# Designing a minibinder against a helix-turn-helix domain protein

The target was a helix-turn-helix domain protein from Xanthomonadales.

Target sequence: MSALSIRIRKARLSARLSQAELARRVGVKRSAVTQWEHPFGTTPNMHHLLQIAVEAGVSAEWLATARGAMRPDAGDATGAERGEHAHDEAESDLLMRFRRLPAQKRRIALRILDALAG

Starting binder sequence: MSKEEKKQKKALERAIKVVDELISKSDPESKKILSKLRILGIFLKKRPSERSLFFFLKMAVMALEEMP

Folding the sequences together gives this model.
């Protein structure tokens, strides 16, 4: 089950948007939003994920990774940390996505990781 | 800027350079996707952190998933 689908739904409801309203603002069909919020549904692409964050008024980092505060202002100065479980979940999700990449794309992802690591 | 922030900024710069190399060799559709990732990297350089590096990496994997 994708924790991302849960965060998308939470973000949408926190902004008091229906699925149709979010779809209109992001520029997709309502069925795309329904699928994004379904546990086994499709995943939004990078562009749409960033647009969801803008339209719902949530942190793109939190939406994408579960790390950090849901709203930029709410979590800035408080030091509200998620537990080790939240960090493990985000890393596990990344590993799962990495493993599903074709071999050529996995190699590219490793180049980017190597560049980030130094 | 702190010593850690400088290291993180340089990490993002190195990753952006890899993205630029990919863009130069990519078809038009992949260029569009990778260009959005590049823009995110530039934005993250302004306030770098350890969380920024992980976020960039996750968005990079998602961009690769989207590419043809």
């Amino acid at each position: 089950m994708s924790a991302l689908s849960i965060r998308i739904r939470k973000a949408r409801l926190s902004a008091r948007l229906s699925q149709a309203e979010l779809a209109r603002r992001v520029g997709v069909k309502r069925s795309a939003v329904t699928q994004w919020e379904h546990p086994f549904g499709t995943t939004p692409n990078m562009h749409h994920l960033l647009q969801i964050a803008v339209e719902a008024g949530v942190s793109a980092e939190w939406l994408a990774t579960a790390r950090g505060a849901m709203r930029p202002d709410a979590g800035d100065a408080t030091g509200a940390e998620r537990g080790e479980h939240a960090h493990d979940e985000a890393e596990s999700d990344l590993l799962m996505r990495f493993r599903r990449l074709p071999a050529q794309k996995r190699r590219i992802a490793l180049r980017i990781l190597d560049a980030l690591a130094g | 800027m702190s010593k850690e922030e400088k290291k993180q900024k340089k990490a993002l710069e190195r990753a952006i350079k890899v993205v630029d190399e990919l863009i130069s060799k990519s078809d038009p559709e992949s260029k569009k996707i990778l260009s959005k990732l590049r823009i995110l990297g530039i934005f993250l350089k302004k306030r770098p952190s350890e969380r920024s590096l992980f976020f960039f990496l996750k968005m990079a994997v998602m961009a690769l998933e989207e590419m043809p």

Every structure described here, and every gain, loss or neutral effect, was estimated by computation rather than measured.

## The C-terminal end of binder helix 3

The first mutant, Leu64Asn, was predicted to be strongly unfavorable for binding. Binder Leu64, late in helix 3, had lain against target Leu101, Lys105, Ile108 and Ala109. Asparagine kept the backbone hydrogen bond to Lys105 and most of this packing, but no longer reached Ala109. The likely cost was placing a polar amide among largely nonpolar neighbors. The starting design remained the current lead.

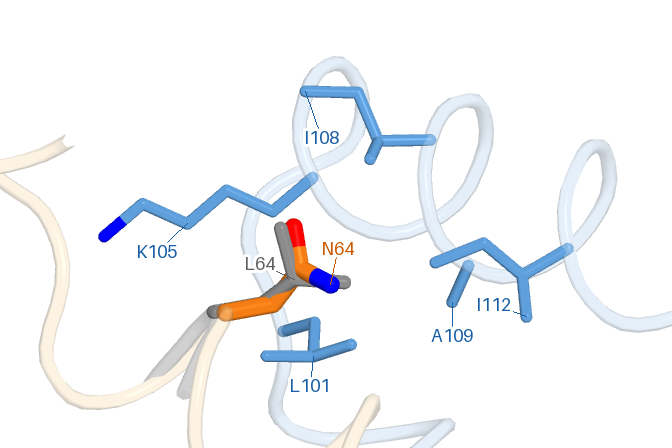
Leu64Asn, with the old side chain in gray, the new one in orange, and target Leu101, Lys105, Ile108, Ala109 and Ile112 in blue. These views use one predicted model apiece and draw its polar contacts as dashes; some don't hold up in repeat predictions, and the text doesn't count them.

Carrying Ala11Asp + Arg14His + Arg51Ser + Leu64Asp, the modelled complex appeared far less stable than the current lead. The mutant could not be placed reliably, so only the old contacts offered clues. Binder Ala11 had touched target Leu116, Arg14 had hydrogen-bonded to the backbone of target Ala115, and Arg51 had formed a salt bridge with target Glu61. Aspartate plausibly suited neither nonpolar site, 11 or 64, though no mutation could be singled out.

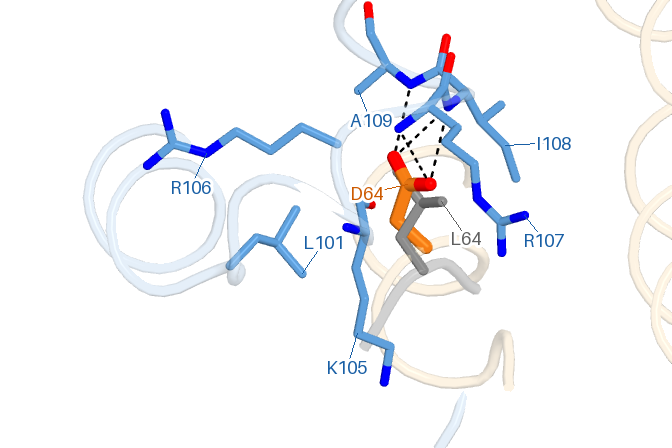
Leu64Asp near target Leu101, Lys105, Ile108 and Ala109.

Computationally, the binder carrying Glu21Trp + Arg51His + Leu64Trp + Pro68Tyr bound much less favorably than the current lead. Its position on the target was also uncertain. The mutations removed the binder's salt-bridge partners for target Arg111 and Glu61, while the terminal proline had only grazed target Lys105. Tryptophan, although hydrophobic, may have been too bulky for position 64.

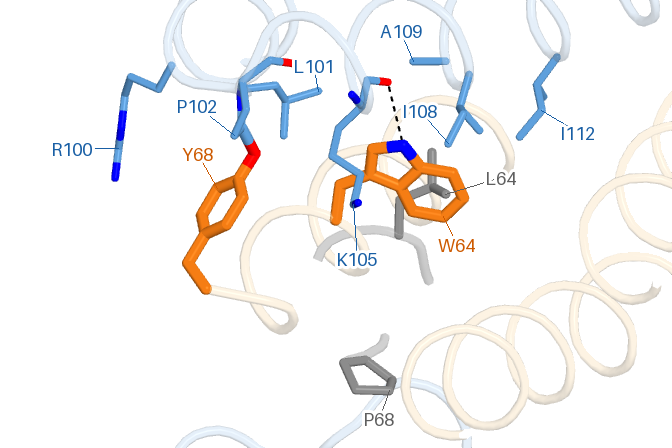
Leu64Trp + Pro68Tyr near target Leu101, Pro102, Lys105 and Ile108.

## The middle of helix 3 and neighboring helix 2

For Lys58Tyr, the predicted effect on binding was favorable. Binder Lys58, midway along helix 3, had formed a salt bridge with target Asp93, but sat close to the positive charges of target Arg7 and Arg97. Tyrosine kept the packing and hydrogen bond at target Ala64, added packing against Thr65 and Leu94, and hydrogen-bonded to Asp93 and Arg97. A neutral ring probably relieved repulsion while covering more surface. This mutant became the current lead.

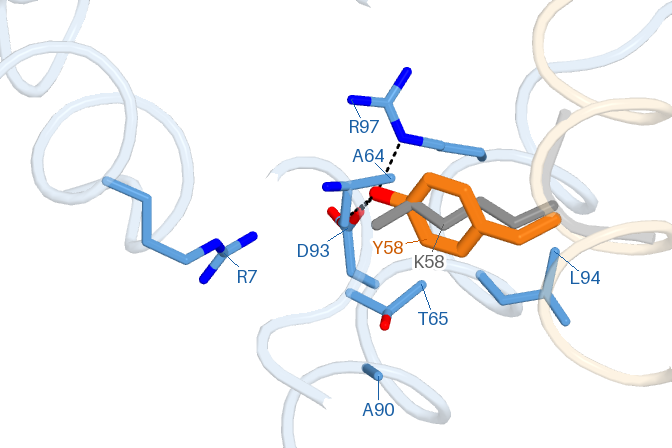
Lys58Tyr among target Arg7, Ala64, Thr65, Asp93, Leu94 and Arg97.

With Met62Phe, the computed complex appeared less stable than the current lead. Binder Met62 had rested on target Met46 and Leu49, and the ring additionally reached Thr43, Pro44, Asn45 and Arg97. Elsewhere, however, binder Leu37 lost target Met46, binder Phe55 lost target Ala64, and binder Glu66 lost its hydrogen bond to target Asn45. The rigid ring seemed to gain its contacts at its neighbors' expense.

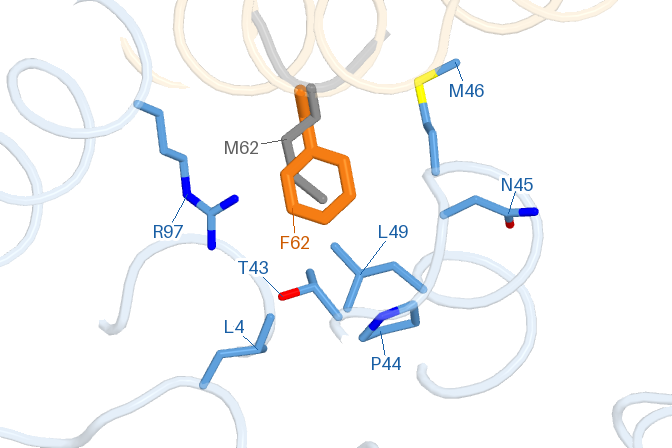
Met62Phe beside target Thr43, Pro44, Asn45, Met46, Leu49 and Arg97.

The Ile33Tyr + Leu37Phe + Phe54Tyr + Tyr58Leu mutant was computed to bind far less favorably than the current lead. In helix 2, the new rings met target Met46 much as their predecessors had. Binder Tyr54 hydrogen-bonded to the backbone of target Ala90 and Glu91 but left Arg67, while binder Leu58 gave up the hydrogen bonds of the former tyrosine. Some packing on target His47, Leu50 and Leu116 also disappeared. The new hydrogen bonds apparently could not offset the combined disturbance.

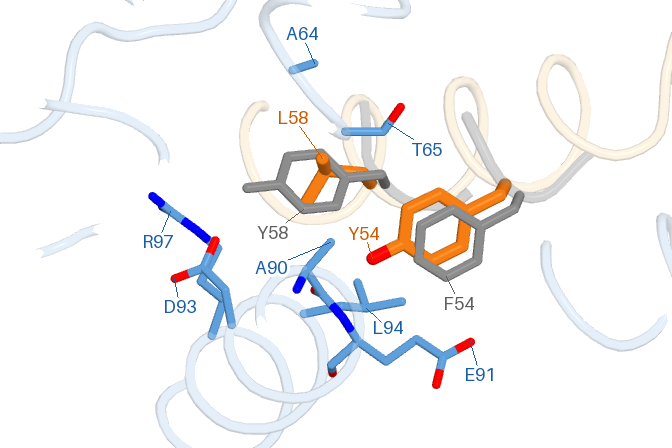
Phe54Tyr + Tyr58Leu with target Ala64, Thr65, Ala90, Glu91 and Leu94.

Ile39Ser was predicted to be roughly neutral for binding. Neither side chain at this helix 2 position made lasting contact with the target, which probably explained why so large a change in polarity mattered so little. The mutation was not carried forward.

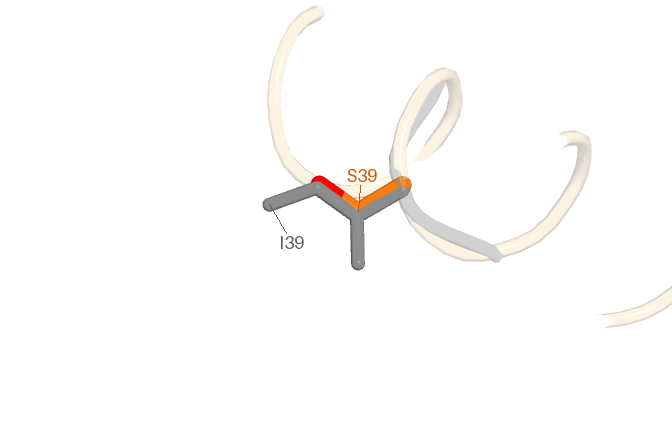
Ile39Ser, with no target residue near enough to be drawn.

Carrying Ile33Val + Lys36Arg + Leu57Tyr + Tyr58Leu, the modelled complex appeared more stable than the current lead. Binder Tyr57 kept leucine's contacts with target Leu94, Leu113 and Leu116, extended to Ala109 and Ile112, and hydrogen-bonded to the Ala109 backbone. Binder Arg36 added a hydrogen bond to target His47, while Val33 stayed peripheral. Binder Leu58 again touched only target Ala64 and Leu94; having appeared in both a loss and a gain, it could not explain both. Tyr57 was a plausible contributor, but was never tested alone. All four mutations passed into the current lead.

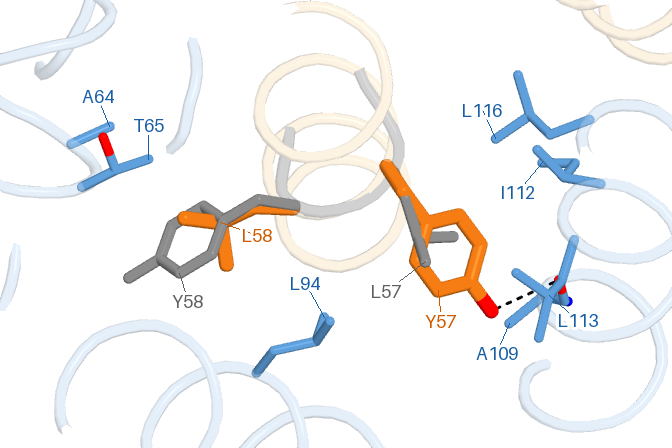
Leu57Tyr + Tyr58Leu against target Ala64, Leu94, Ala109, Ile112, Leu113 and Leu116.

## Helix 1 and the binding face of helix 3

In the calculations, Ala11Pro + Arg14Gln + Arg36Met + Glu65Asp bound less favorably than the current lead. Binder Gln14 lacked arginine's hydrogen bonds to the backbone of target Ala115 and Leu116, and Met36 could not keep the one to target His47. The shorter Asp65 retained a salt bridge to target Arg100 but lost Arg97. Binder Pro11 still touched target Leu116, although proline may have strained helix 1. A new hydrogen bond from binder Glu66 to the backbone of target Met46 seemed insufficient compensation.

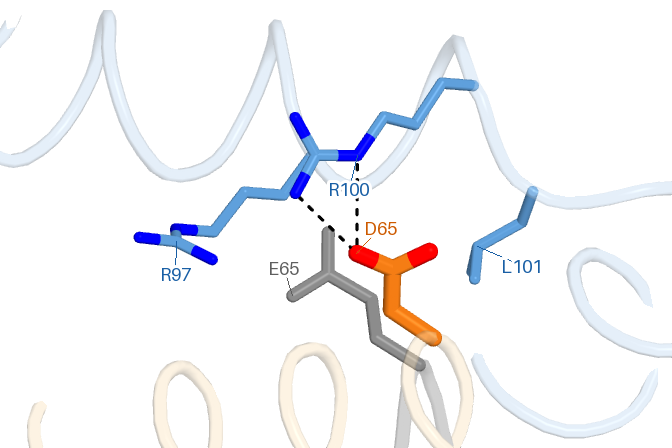
Glu65Asp beside target Arg97, Arg100 and Leu101.

The predicted effect of Phe54Met on binding was strongly unfavorable. Early in helix 3, binder Phe54 had spanned target Thr65, Arg67, Ala90, Glu91 and Leu94, whereas methionine reached only Arg67. Because this mutation came alone, it suggested that hydrophobicity was not enough here: the site seemed to need a broad, flat ring bridging separate stretches of the target chain.

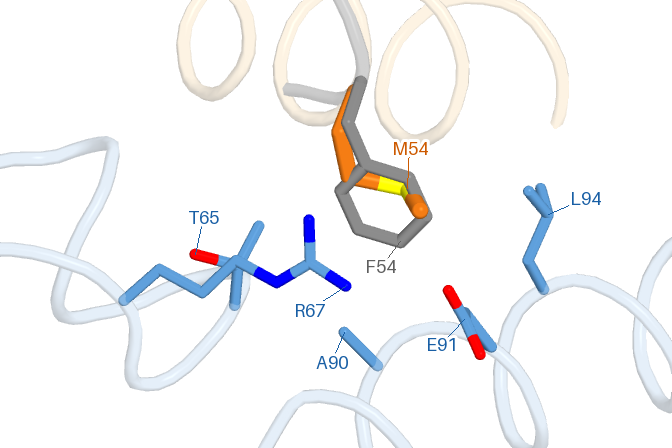
Phe54Met among target Thr65, Arg67, Ala90, Glu91 and Leu94.

With Ala15Arg + Ala60Lys + Leu64Arg + Met67Phe, the predicted complex appeared far less stable than the current lead, and no trustworthy binding arrangement emerged. Binder Ala15 and Ala60 had fitted against target Leu116 and Ile112, respectively, and the Met67 backbone had hydrogen-bonded to target Lys105. Long, charged side chains at positions 15, 60 and 64 probably crowded a close, nonpolar fit, though their separate effects were unknown.

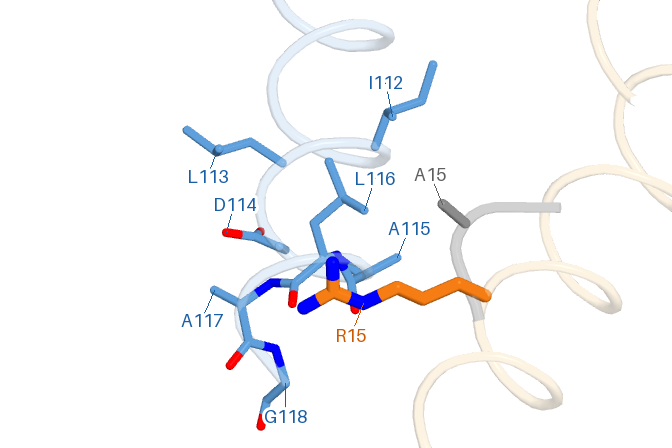
Ala15Arg, superimposed on the earlier design's pose, near target Ile112, Ala115 and Leu116.

Met62Phe, now tried alongside Tyr57 and Leu58, was computed to bind less favorably than the current lead. Binder Met62 already reached target Met46, Leu49 and Arg97 in this background. Phenylalanine kept these and added Thr43, so the contacts did not explain the decline.

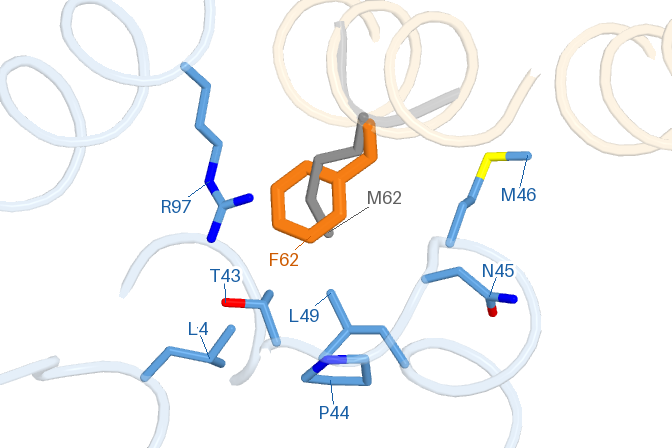
Met62Phe with target Thr43, Met46, Leu49 and Arg97.

For Leu12Phe + Arg36Thr + Val61Ile + Met62Phe, the predicted effect on binding was favorable. Binder Ile61 kept target Arg97 and exchanged Leu94 for Phe98 and Leu101, perhaps filling that nonpolar patch better than valine. Binder Thr36 touched target Met46 in place of His47, Phe12 had no persistent partner, and Arg51 stopped packing against target Glu61. Binder Phe62 simply matched methionine's contacts. Since Met62Phe alone had twice been unfavorable, its companions presumably accommodated or outweighed it. This mutant became the current lead.

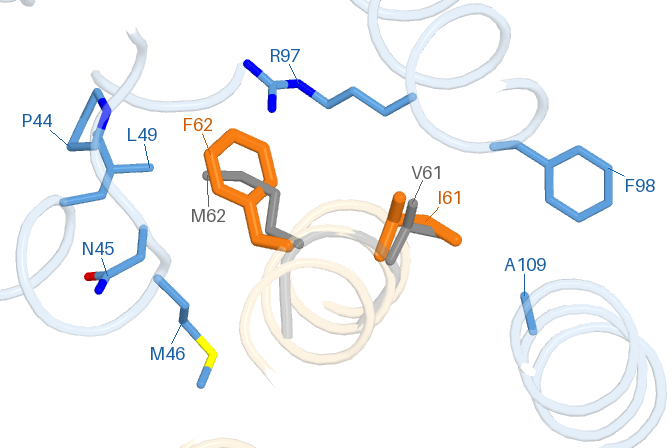
Val61Ile + Met62Phe near target Met46, Leu49, Arg97 and Phe98.

## The target's C-terminus and the patch around its Met46

Carrying Arg14Glu, the modelled complex appeared less stable than the current lead. Glutamate still lay against target Ala115, but could not replace the hydrogen bonds that arginine had donated from helix 1 to the backbone of target Ala115 and Leu116. The C-terminal end of a helix exposes carbonyl oxygens, so this part of the target probably preferred a positively charged donor to an acid.

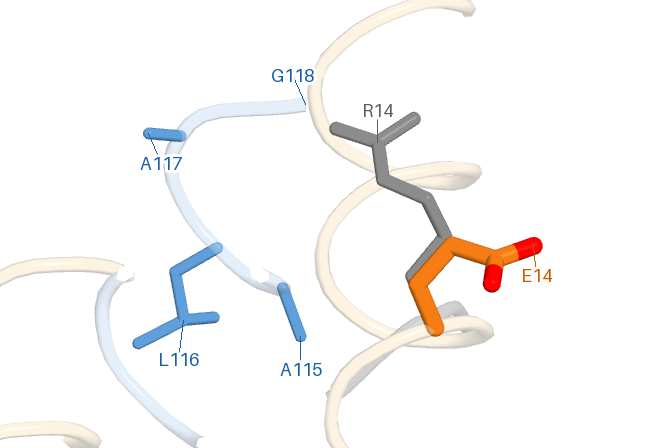
Arg14Glu beside target Ala115, Leu116, Ala117 and Gly118.

Computationally, Arg14His + Val18Phe + Phe54Met + Glu65Ala bound far less favorably than the current lead. Binder His14 lost the hydrogen bonds to the target backbone, Met54 lost target Thr65 and Leu94, and Ala65 lost the salt bridges to target Arg97 and Arg100. Binder Phe18 gained target Ile112, but nearby Glu21 no longer paired with target Arg111. The result agreed with the earlier cost of Phe54Met alone, though the other changes may have added to it.

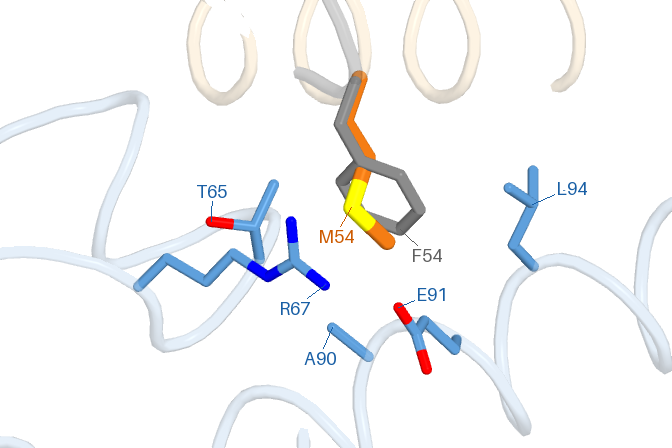
Phe54Met with target Thr65, Arg67, Ala90, Glu91 and Leu94.

Leu53Phe + Met59Phe + Phe62Asn + Glu66Gly was predicted to be strongly unfavorable for binding. Binder Asn62 and Gly66 no longer engaged the target, giving up contacts with its Asn45, Met46, Leu49 and Arg97, and glycine may also have loosened helix 3. Binder Phe59 kept methionine's partners and Phe53 settled against target Leu116. Elsewhere in the binder, Phe12 and Phe56 gained packing while Leu37, Phe54 and Phe55 lost some. Extra contact near the target's C-terminus apparently did not repay these losses, and the current lead was kept.

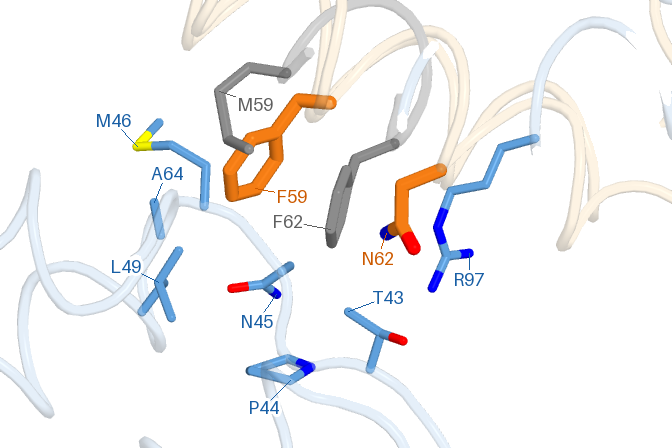
Met59Phe + Phe62Asn near target Asn45, Met46, Leu49, Ala64 and Arg97.

## The interface as a whole

The best design combined Leu12Phe + Ile33Val + Lys36Thr + Leu57Tyr + Lys58Leu + Val61Ile + Met62Phe. It was predicted to bind far better than the starting design, through a confidently modelled interface.

Final binder sequence: MSKEEKKQKKAFERAIKVVDELISKSDPESKKVLSTLRILGIFLKKRPSERSLFFFYLMAIFALEEMP

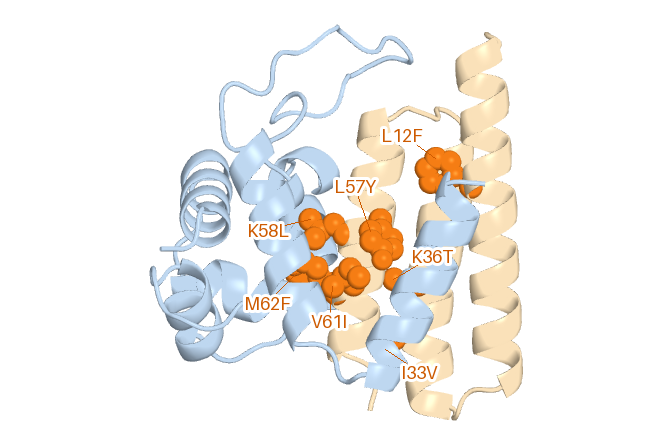
The whole final complex, with the target in pale blue, the binder in pale orange, and side chains that differ from the start as orange spheres.

The predictions favored a binder anchored by the hydrophobic face of helix 3. Single mutations gave the clearest evidence: phenylalanine over methionine at 54, leucine over asparagine at 64, and neutral tyrosine over lysine at 58, where leucine also served in combination. Tyr57 and Ile61 fitted nonpolar target surfaces, but were supported only as members of groups. Position 62 appeared to suit a large hydrophobic residue, with methionine preferred to phenylalanine in direct comparisons.

Around this core, the predictions favored binder Arg14 donating hydrogen bonds to the end of the target's last helix and, less certainly, Glu65 reaching target Arg97 and Arg100 and Glu66 meeting target Asn45. They argued against polar or charged residues at 64, losing the ring at 54, and combinations that put charge on the small contact positions 11, 15 and 60. Added bulk was no guarantee of better predicted binding, even when it touched more of the target.